# Designing a nanobody against Nitrososphaeria Alba

An arginine sits near the end of a helix in the DNA/RNA-binding protein Alba from Nitrososphaeria, beside a hydrophobic patch of methionines and leucines. That surface is the site for a 124-residue nanobody. All structures and outcomes here are computational: a prediction, not an experiment, judges each design.

Target: MPKKNSNYNAPDDPEESKPEAPAQATPPAEKAPQEAKTERRFPPNHIYVGKKPIMSYAMSALIQLTQSEKIIIKARGMAISRAVDVAEIVTKRLGNNAFAVKDIRIDTELVGSGEESRNVSTIEIVVGKK

Starting nanobody: QVQLQESGGGLVQAGGSLRLSCAASGRTSSIVAMGWFRQAPGKEREFVATVIRAISLIVYADFVKGRFTLSRDNAKNMVYLQMNSLKPEDTAVYYCGAIDINSNYTSRNDADYWGQGTQVTVSS

Computed backbone of the complex, before any changes:
Amino acid sequence: MPKKNSNYNAPDDPEESKPEAPAQATPPAEKAPQEAKTERRFPPNHIYVGKKPIMSYAMSALIQLTQSEKIIIKARGMAISRAVDVAEIVTKRLGNNAFAVKDIRIDTELVGSGEESRNVSTIEIVVGKK
Amino acid sequence: QVQLQESGGGLVQAGGSLRLSCAASGRTSSIVAMGWFRQAPGKEREFVATVIRAISLIVYADFVKGRFTLSRDNAKNMVYLQMNSLKPEDTAVYYCGAIDINSNYTSRNDADYWGQGTQVTVSS
Repeated sequence: MPKKNSNYNAPDDPEESKPEAPAQATPPAEKAPQEAKTERRFPPNHIYVGKKPIMSYAMSALIQLTQSEKIIIKARGMAISRAVDVAEIVTKRLGNNAFAVKDIRIDTELVGSGEESRNVSTIEIVVGKK
Repeated sequence: QVQLQESGGGLVQAGGSLRLSCAASGRTSSIVAMGWFRQAPGKEREFVATVIRAISLIVYADFVKGRFTLSRDNAKNMVYLQMNSLKPEDTAVYYCGAIDINSNYTSRNDADYWGQGTQVTVSS
């Protein structure tokens, strides 16, 4: 098998899924979704897809499905196709016949402020046990 | 960086059994799934069975229908495929395959590392 050094966007920061330098990322999202200890970290059954390898999100999803009846795979903007890939890995490639997509929700969020605001597409993919 | 070596193939009559073994060596810590794939003459390689390391989930292709059982020995980095009730349509080269945590999205019939394959021939 040839080794693949193709098609991943090399310079994009792989950790851009949720930009978080502690100094910067703490103001709005840092405390809200994640940090009040255990209860205020991300909801345990939500997977927010960013720029890490898609297989790592798929592994997180599979682990959560041993602990939860359903999970929600979430993404915005350019990460949406990656979220679809994660769902397909979980339900078809690695978790075949054990899990299925239960619901898909798409929406638009306005991000930014004033004249710099822009619409960003969003997706939520609900995956559960068959 | 990961090497996979299969063994256990051979010729068997329909209804018979074979047990395949696969040994992994090298930098195996990044492997998230490992298992078996097969390629019959003139056909594309297809997924047979894999184990997902983190949750010990074993997944089988639909055509297996309970005839094959995947098992593993983590201490030896070994994966086994017990094949029972073999049919002539199971004749193929069987490949051990492993999926890396850094894998790009691929079809379930693909993997990042492959062994050389072992021939299974089921006579009618």

Numbering is sequential along each chain, with no antibody scheme. At the start, the binder's CDR3 lies against that arginine, target Arg93, while CDR1 and CDR2 cover target Met55, Met59, Leu62 and Leu94. Each step makes one replacement in the parent, the best binder so far.

## 1. Ser107Leu

Binder Ser107, in CDR3, only grazes target Arg93. With leucine there, the design comes out far behind in the prediction.

No reliable pose emerges, so there are no contacts to read. A bulky, nonpolar side chain may disturb this polar stretch of loop. Serine stays.

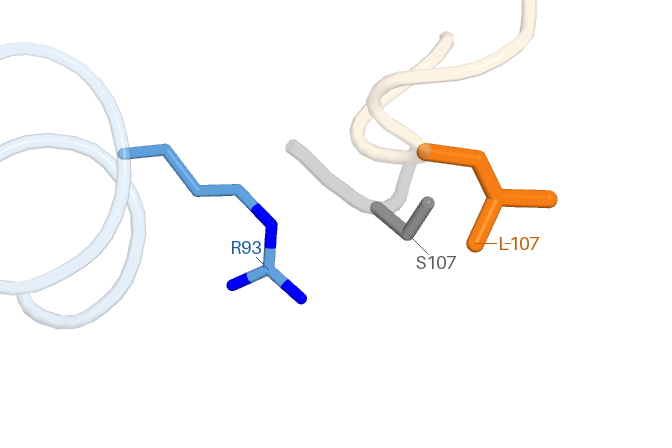
Ser107Leu near target Arg93, with the old side chain gray, the new one orange and target residues blue. Here and below, any dashes link polar atoms that lie close in one sampled model; the description keeps to bonds found in a majority of the models.

## 2. Tyr105Lys

Binder Tyr105, in CDR3, rests against target Arg93. Lysine comes out ahead in the prediction and becomes part of the parent.

Lys105 makes a backbone hydrogen bond to target Arg93. Binder Ile101 and Ser103 gain backbone-to-backbone bonds with target Ser56 and Met55 respectively, and binder Asn102 meets target Pro53, though Ile101 leaves Met55. Trading a rigid ring for a flexible chain probably lets the loop settle closer.

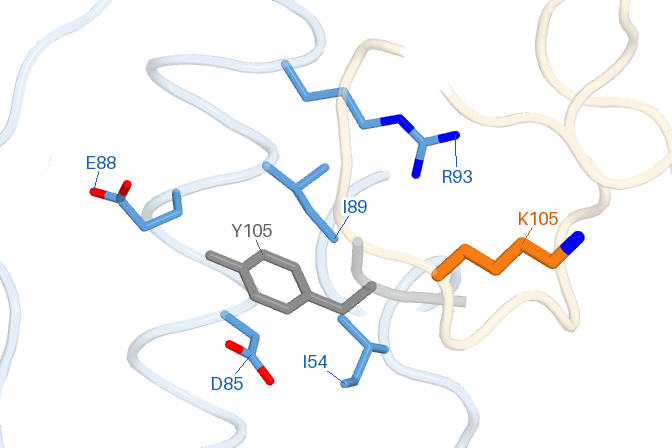
Tyr105Lys with target Ile54, Asp85, Glu88, Ile89 and Arg93.

## 3. Asn104Trp

Binder Asn104, in CDR3, hydrogen-bonds to the backbone of target Ile54. The prediction puts tryptophan behind the parent.

Trp104 finds no lasting contact. The backbone bonds of binder Ile101 and Ser103 vanish, as does the packing of binder Thr106 on target Asp85. The large ring seems to dislodge a loop that a small polar residue holds in place.

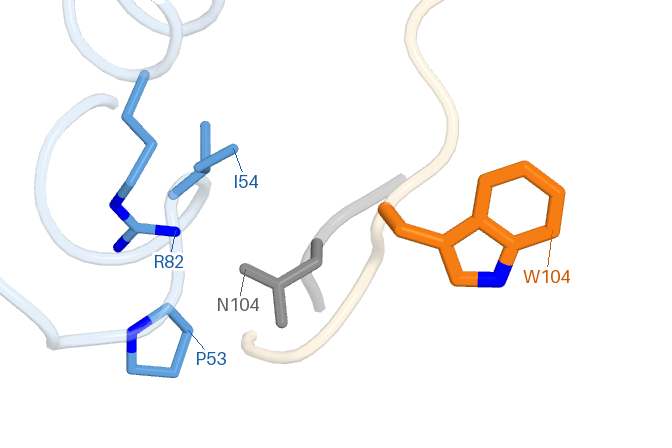
Asn104Trp with target Pro53, Ile54 and Arg82.

## 4. Asn104Asp

The same asparagine, bonded to the backbone of target Ile54, now becomes aspartate. This design comes out ahead in the prediction and is the new parent.

Asp104 keeps the bond and adds a salt bridge to target Arg82. Nearly the same shape, now with a complementary charge, is the likely advantage. In CDR2, binder Val59 gains target Leu94, while contacts with target Met59 and Ile63 drop away.

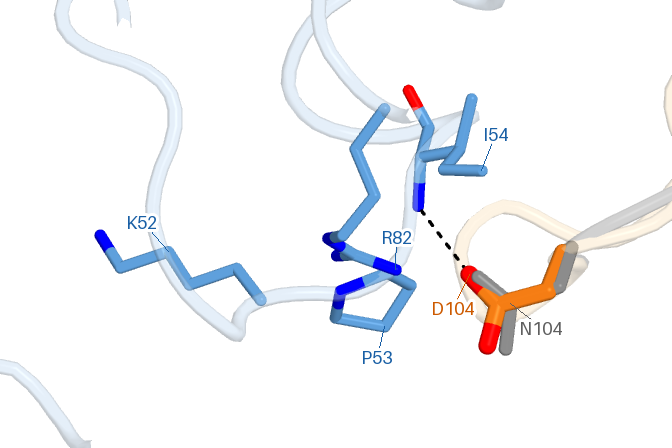
Asn104Asp with target Lys52, Pro53, Ile54 and Arg82.

## 5. Asn102Leu

Binder Asn102, in CDR3, now just brushes target Pro53. Leucine lands far behind in the prediction.

Leu102 does pack against the proline, but neighboring binder Ile101 loses both its bond to target Ser56 and its contact with target Met59. The asparagine may matter more for loop shape than for what it touches.

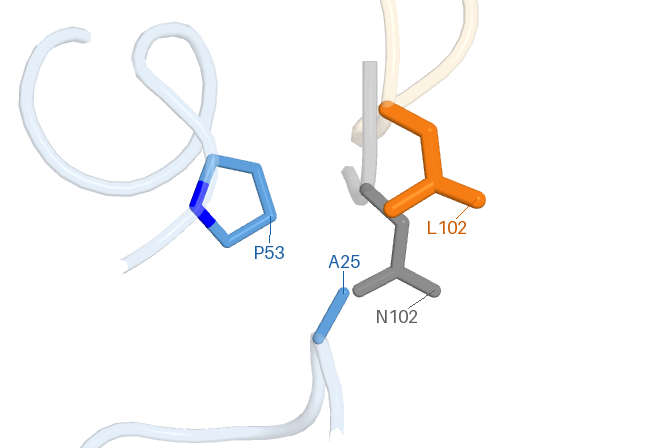
Asn102Leu with target Ala25 and Pro53.

## 6. Ser103Asn

Binder Ser103, in CDR3, shares a backbone-to-backbone hydrogen bond with target Met55. The prediction leaves the asparagine variant far behind.

Asn103 hardly reaches the methionine, and the bond from binder Ile101 to target Ser56 goes too. A small side chain is probably what allows the two backbones to approach.

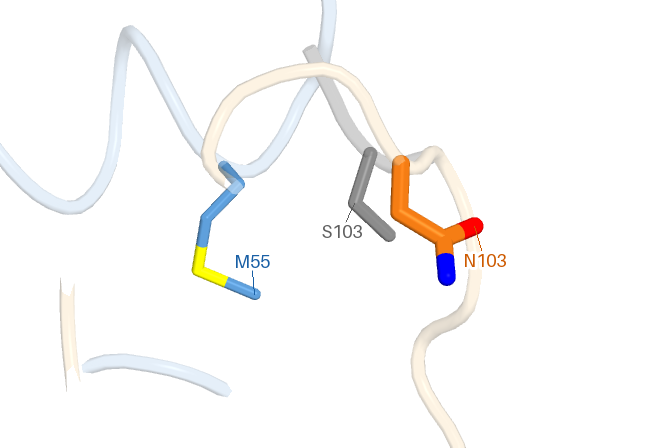
Ser103Asn with target Met55.

## 7. Asn102Asp

Aspartate takes the place of binder Asn102 and its faint contact with target Pro53. It comes out far behind in the prediction.

Asp102 touches the proline just as lightly, and no contact is lost elsewhere, so the contacts do not explain the drop. The exchange that helps at 104 has no salt bridge to offer here.

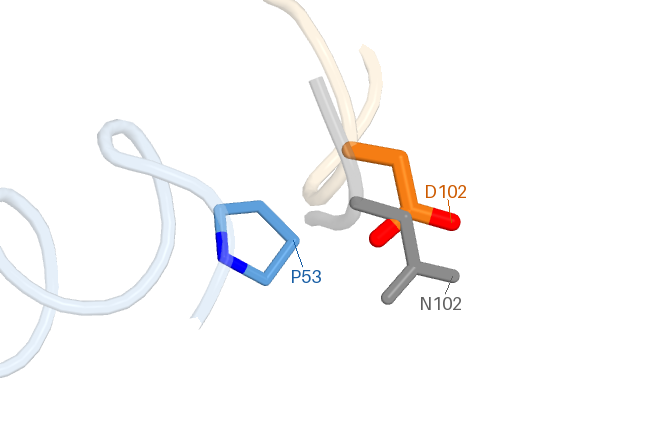
Asn102Asp with target Pro53.

## 8. Ile99Trp

Binder Ile99, near the base of CDR3, leans on target Met55. Tryptophan falls behind the parent in the prediction.

Trp99 touches both target Met55 and Leu94, but binder Ser107 and Arg108 lose their hydrogen bonds to target Arg93 and Lys92 respectively. The extra bulk plausibly pushes that part of the loop off the helix.

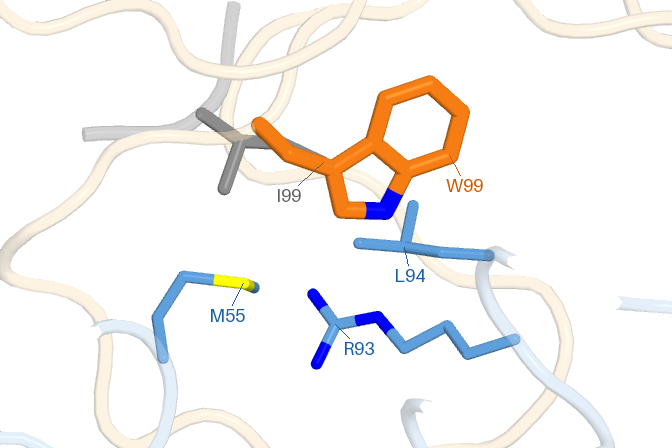
Ile99Trp with target Met55, Arg93 and Leu94.

## 9. Asn102Trp

Binder Asn102, at the edge of target Pro53, becomes tryptophan. In the prediction, this design trails far behind.

The ring packs on the proline, yet binder Ile101 again loses target Ser56 and Met59. As with leucine, added packing apparently cannot make up for an unsettled loop.

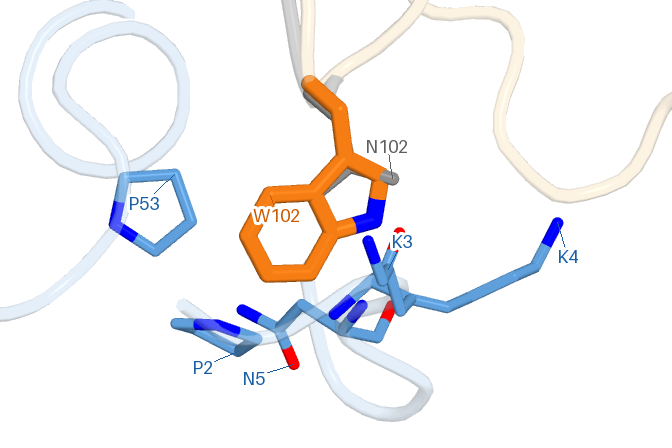
Asn102Trp with target Pro2, Lys3, Lys4, Asn5 and Pro53, the old binder laid onto the new pose.

## 10. Ser107Arg

In the current parent, binder Ser107 makes a backbone hydrogen bond to target Arg93. Arginine comes out behind in the prediction.

The bond survives and nothing is lost elsewhere, leaving the cause unclear. Together with the earlier leucine, the result suggests that larger side chains fit poorly here.

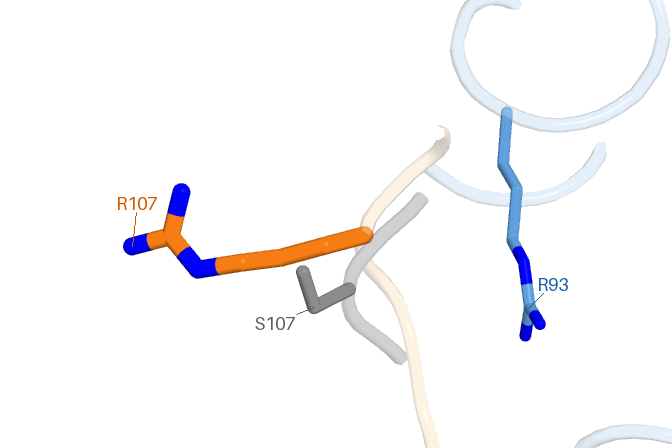
Ser107Arg with target Arg93.

## 11. Thr106Asp

Binder Thr106, in CDR3, sits against target Asp85. The prediction places aspartate far behind.

The variant has no dependable pose. Repulsion between two neighboring carboxylates is a likely cause.

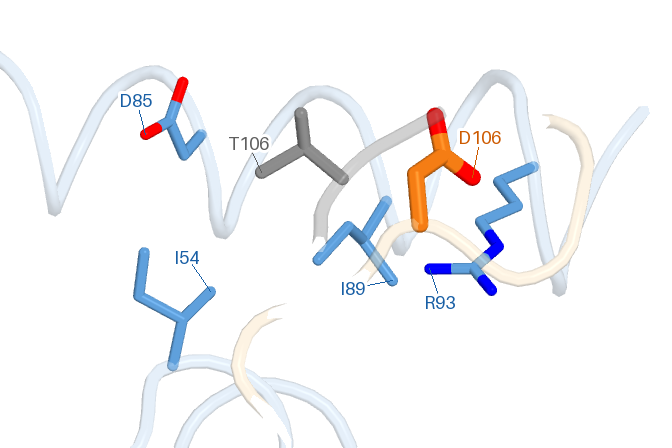
Thr106Asp with target Ile54, Asp85, Ile89 and Arg93, the variant laid onto the parent's pose.

## 12. Arg108Tyr

Binder Arg108, in CDR3, hydrogen-bonds to the backbone of target Lys92 and lies along target Arg93. With tyrosine, the design ends up behind in the prediction.

Tyr108 keeps the packing but not the bond, and binder Ile101 loses target Met59. Arginine's long, flexible hydrogen-bond donor probably suits the exposed backbone carbonyls at a helix end better than a stiff ring does.

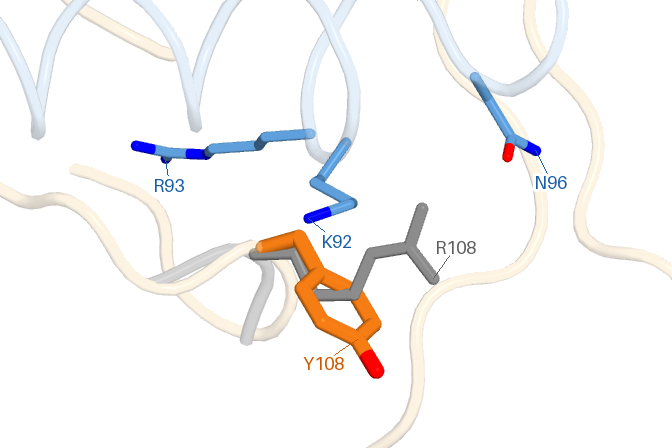
Arg108Tyr with target Lys92, Arg93 and Asn96.

## 13. Asn102Ser

Serine replaces binder Asn102, which skims target Pro53. It finishes far behind in the prediction.

Ser102 also skims the proline, and binder Ile101 loses its bond to target Ser56. Small, acidic, aliphatic and aromatic replacements all fare badly, which suggests that asparagine specifically supports this loop conformation.

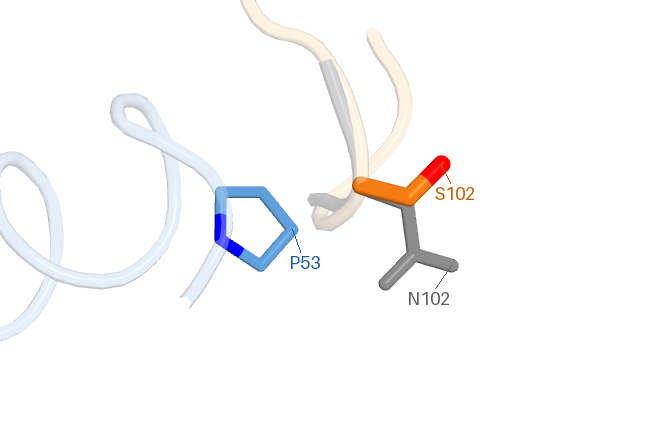
Asn102Ser with target Pro53.

## 14. Ile99Glu

Binder Ile99, in contact with target Met55, becomes glutamate. The variant comes out far behind in the prediction.

Glu99 keeps that contact and forms a salt bridge with target Arg93, while binder Ile101 loses target Met59 and binder Val59 loses target Leu94. A charge beside the hydrophobic patch may cost more than the bridge returns. With tryptophan also behind, a medium nonpolar residue looks best suited.

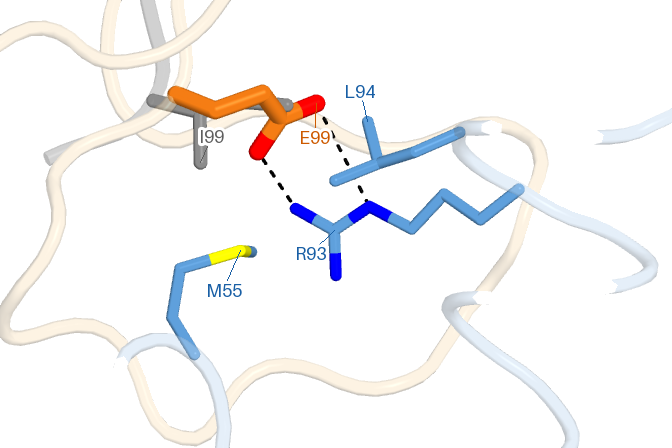
Ile99Glu with target Met55, Arg93 and Leu94.

## 15. Ile52Val

Binder Ile52, in CDR2, packs against target Leu94. Valine comes out ahead in the prediction and is kept.

Val52 touches target Met59 as well as Leu94. One carbon fewer may let it sit more snugly between them, although several losing variants also reach Met59 from this position, so that contact alone is not the explanation.

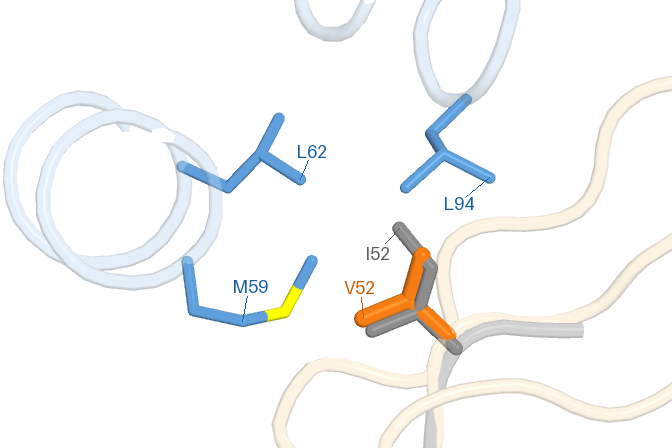
Ile52Val with target Met59, Leu62 and Leu94.

## The resulting design

The best design carries Ile52Val + Asn104Asp + Tyr105Lys. It comes out far ahead of the start in the prediction, with a confidently modelled interface.

Sequence: QVQLQESGGGLVQAGGSLRLSCAASGRTSSIVAMGWFRQAPGKEREFVATVVRAISLIVYADFVKGRFTLSRDNAKNMVYLQMNSLKPEDTAVYYCGAIDINSDKTSRNDADYWGQGTQVTVSS

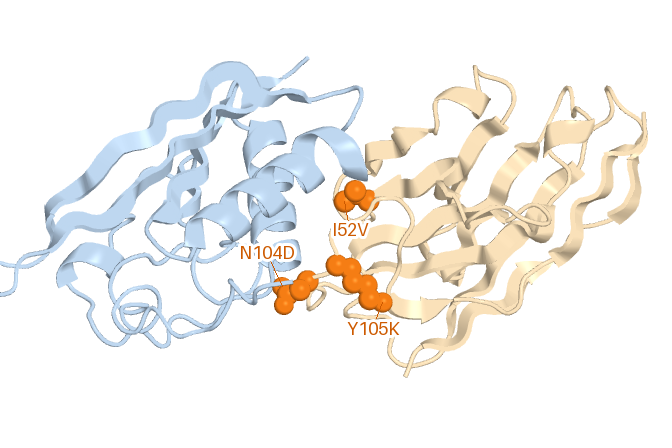
The whole final complex, with the target pale blue, the binder pale orange and side chains that differ from the start as orange spheres.

## What this target wants from a binder

The predictions favor a CDR3 held by backbone hydrogen bonds along two stretches. Binder residues 101, 103 and 104 bond to target Ser56, Met55 and Ile54, while binder residues 105, 107, 108 and 110 bond to target Lys92 or Arg93. The preferred binder side chains are asparagine at 102, small serines at 103 and 107, aspartate at 104 facing target Arg82, flexible lysine at 105, neutral threonine at 106 and arginine at 108.

Over the hydrophobic patch of target Met55, Met59, Leu62 and Leu94, the predictions favor modest aliphatic residues: binder Val32, Val52, Ile55, Val59, Ile99 and Ile101. Of these, only 52 and 99 are varied here.

They disfavor aromatic bulk at the CDR3 positions tried, acids at binder 99, 102 or 106, and every tested replacement of Asn102. Extra packing or a new salt bridge is no sure gain, especially when the loop's existing contacts give way.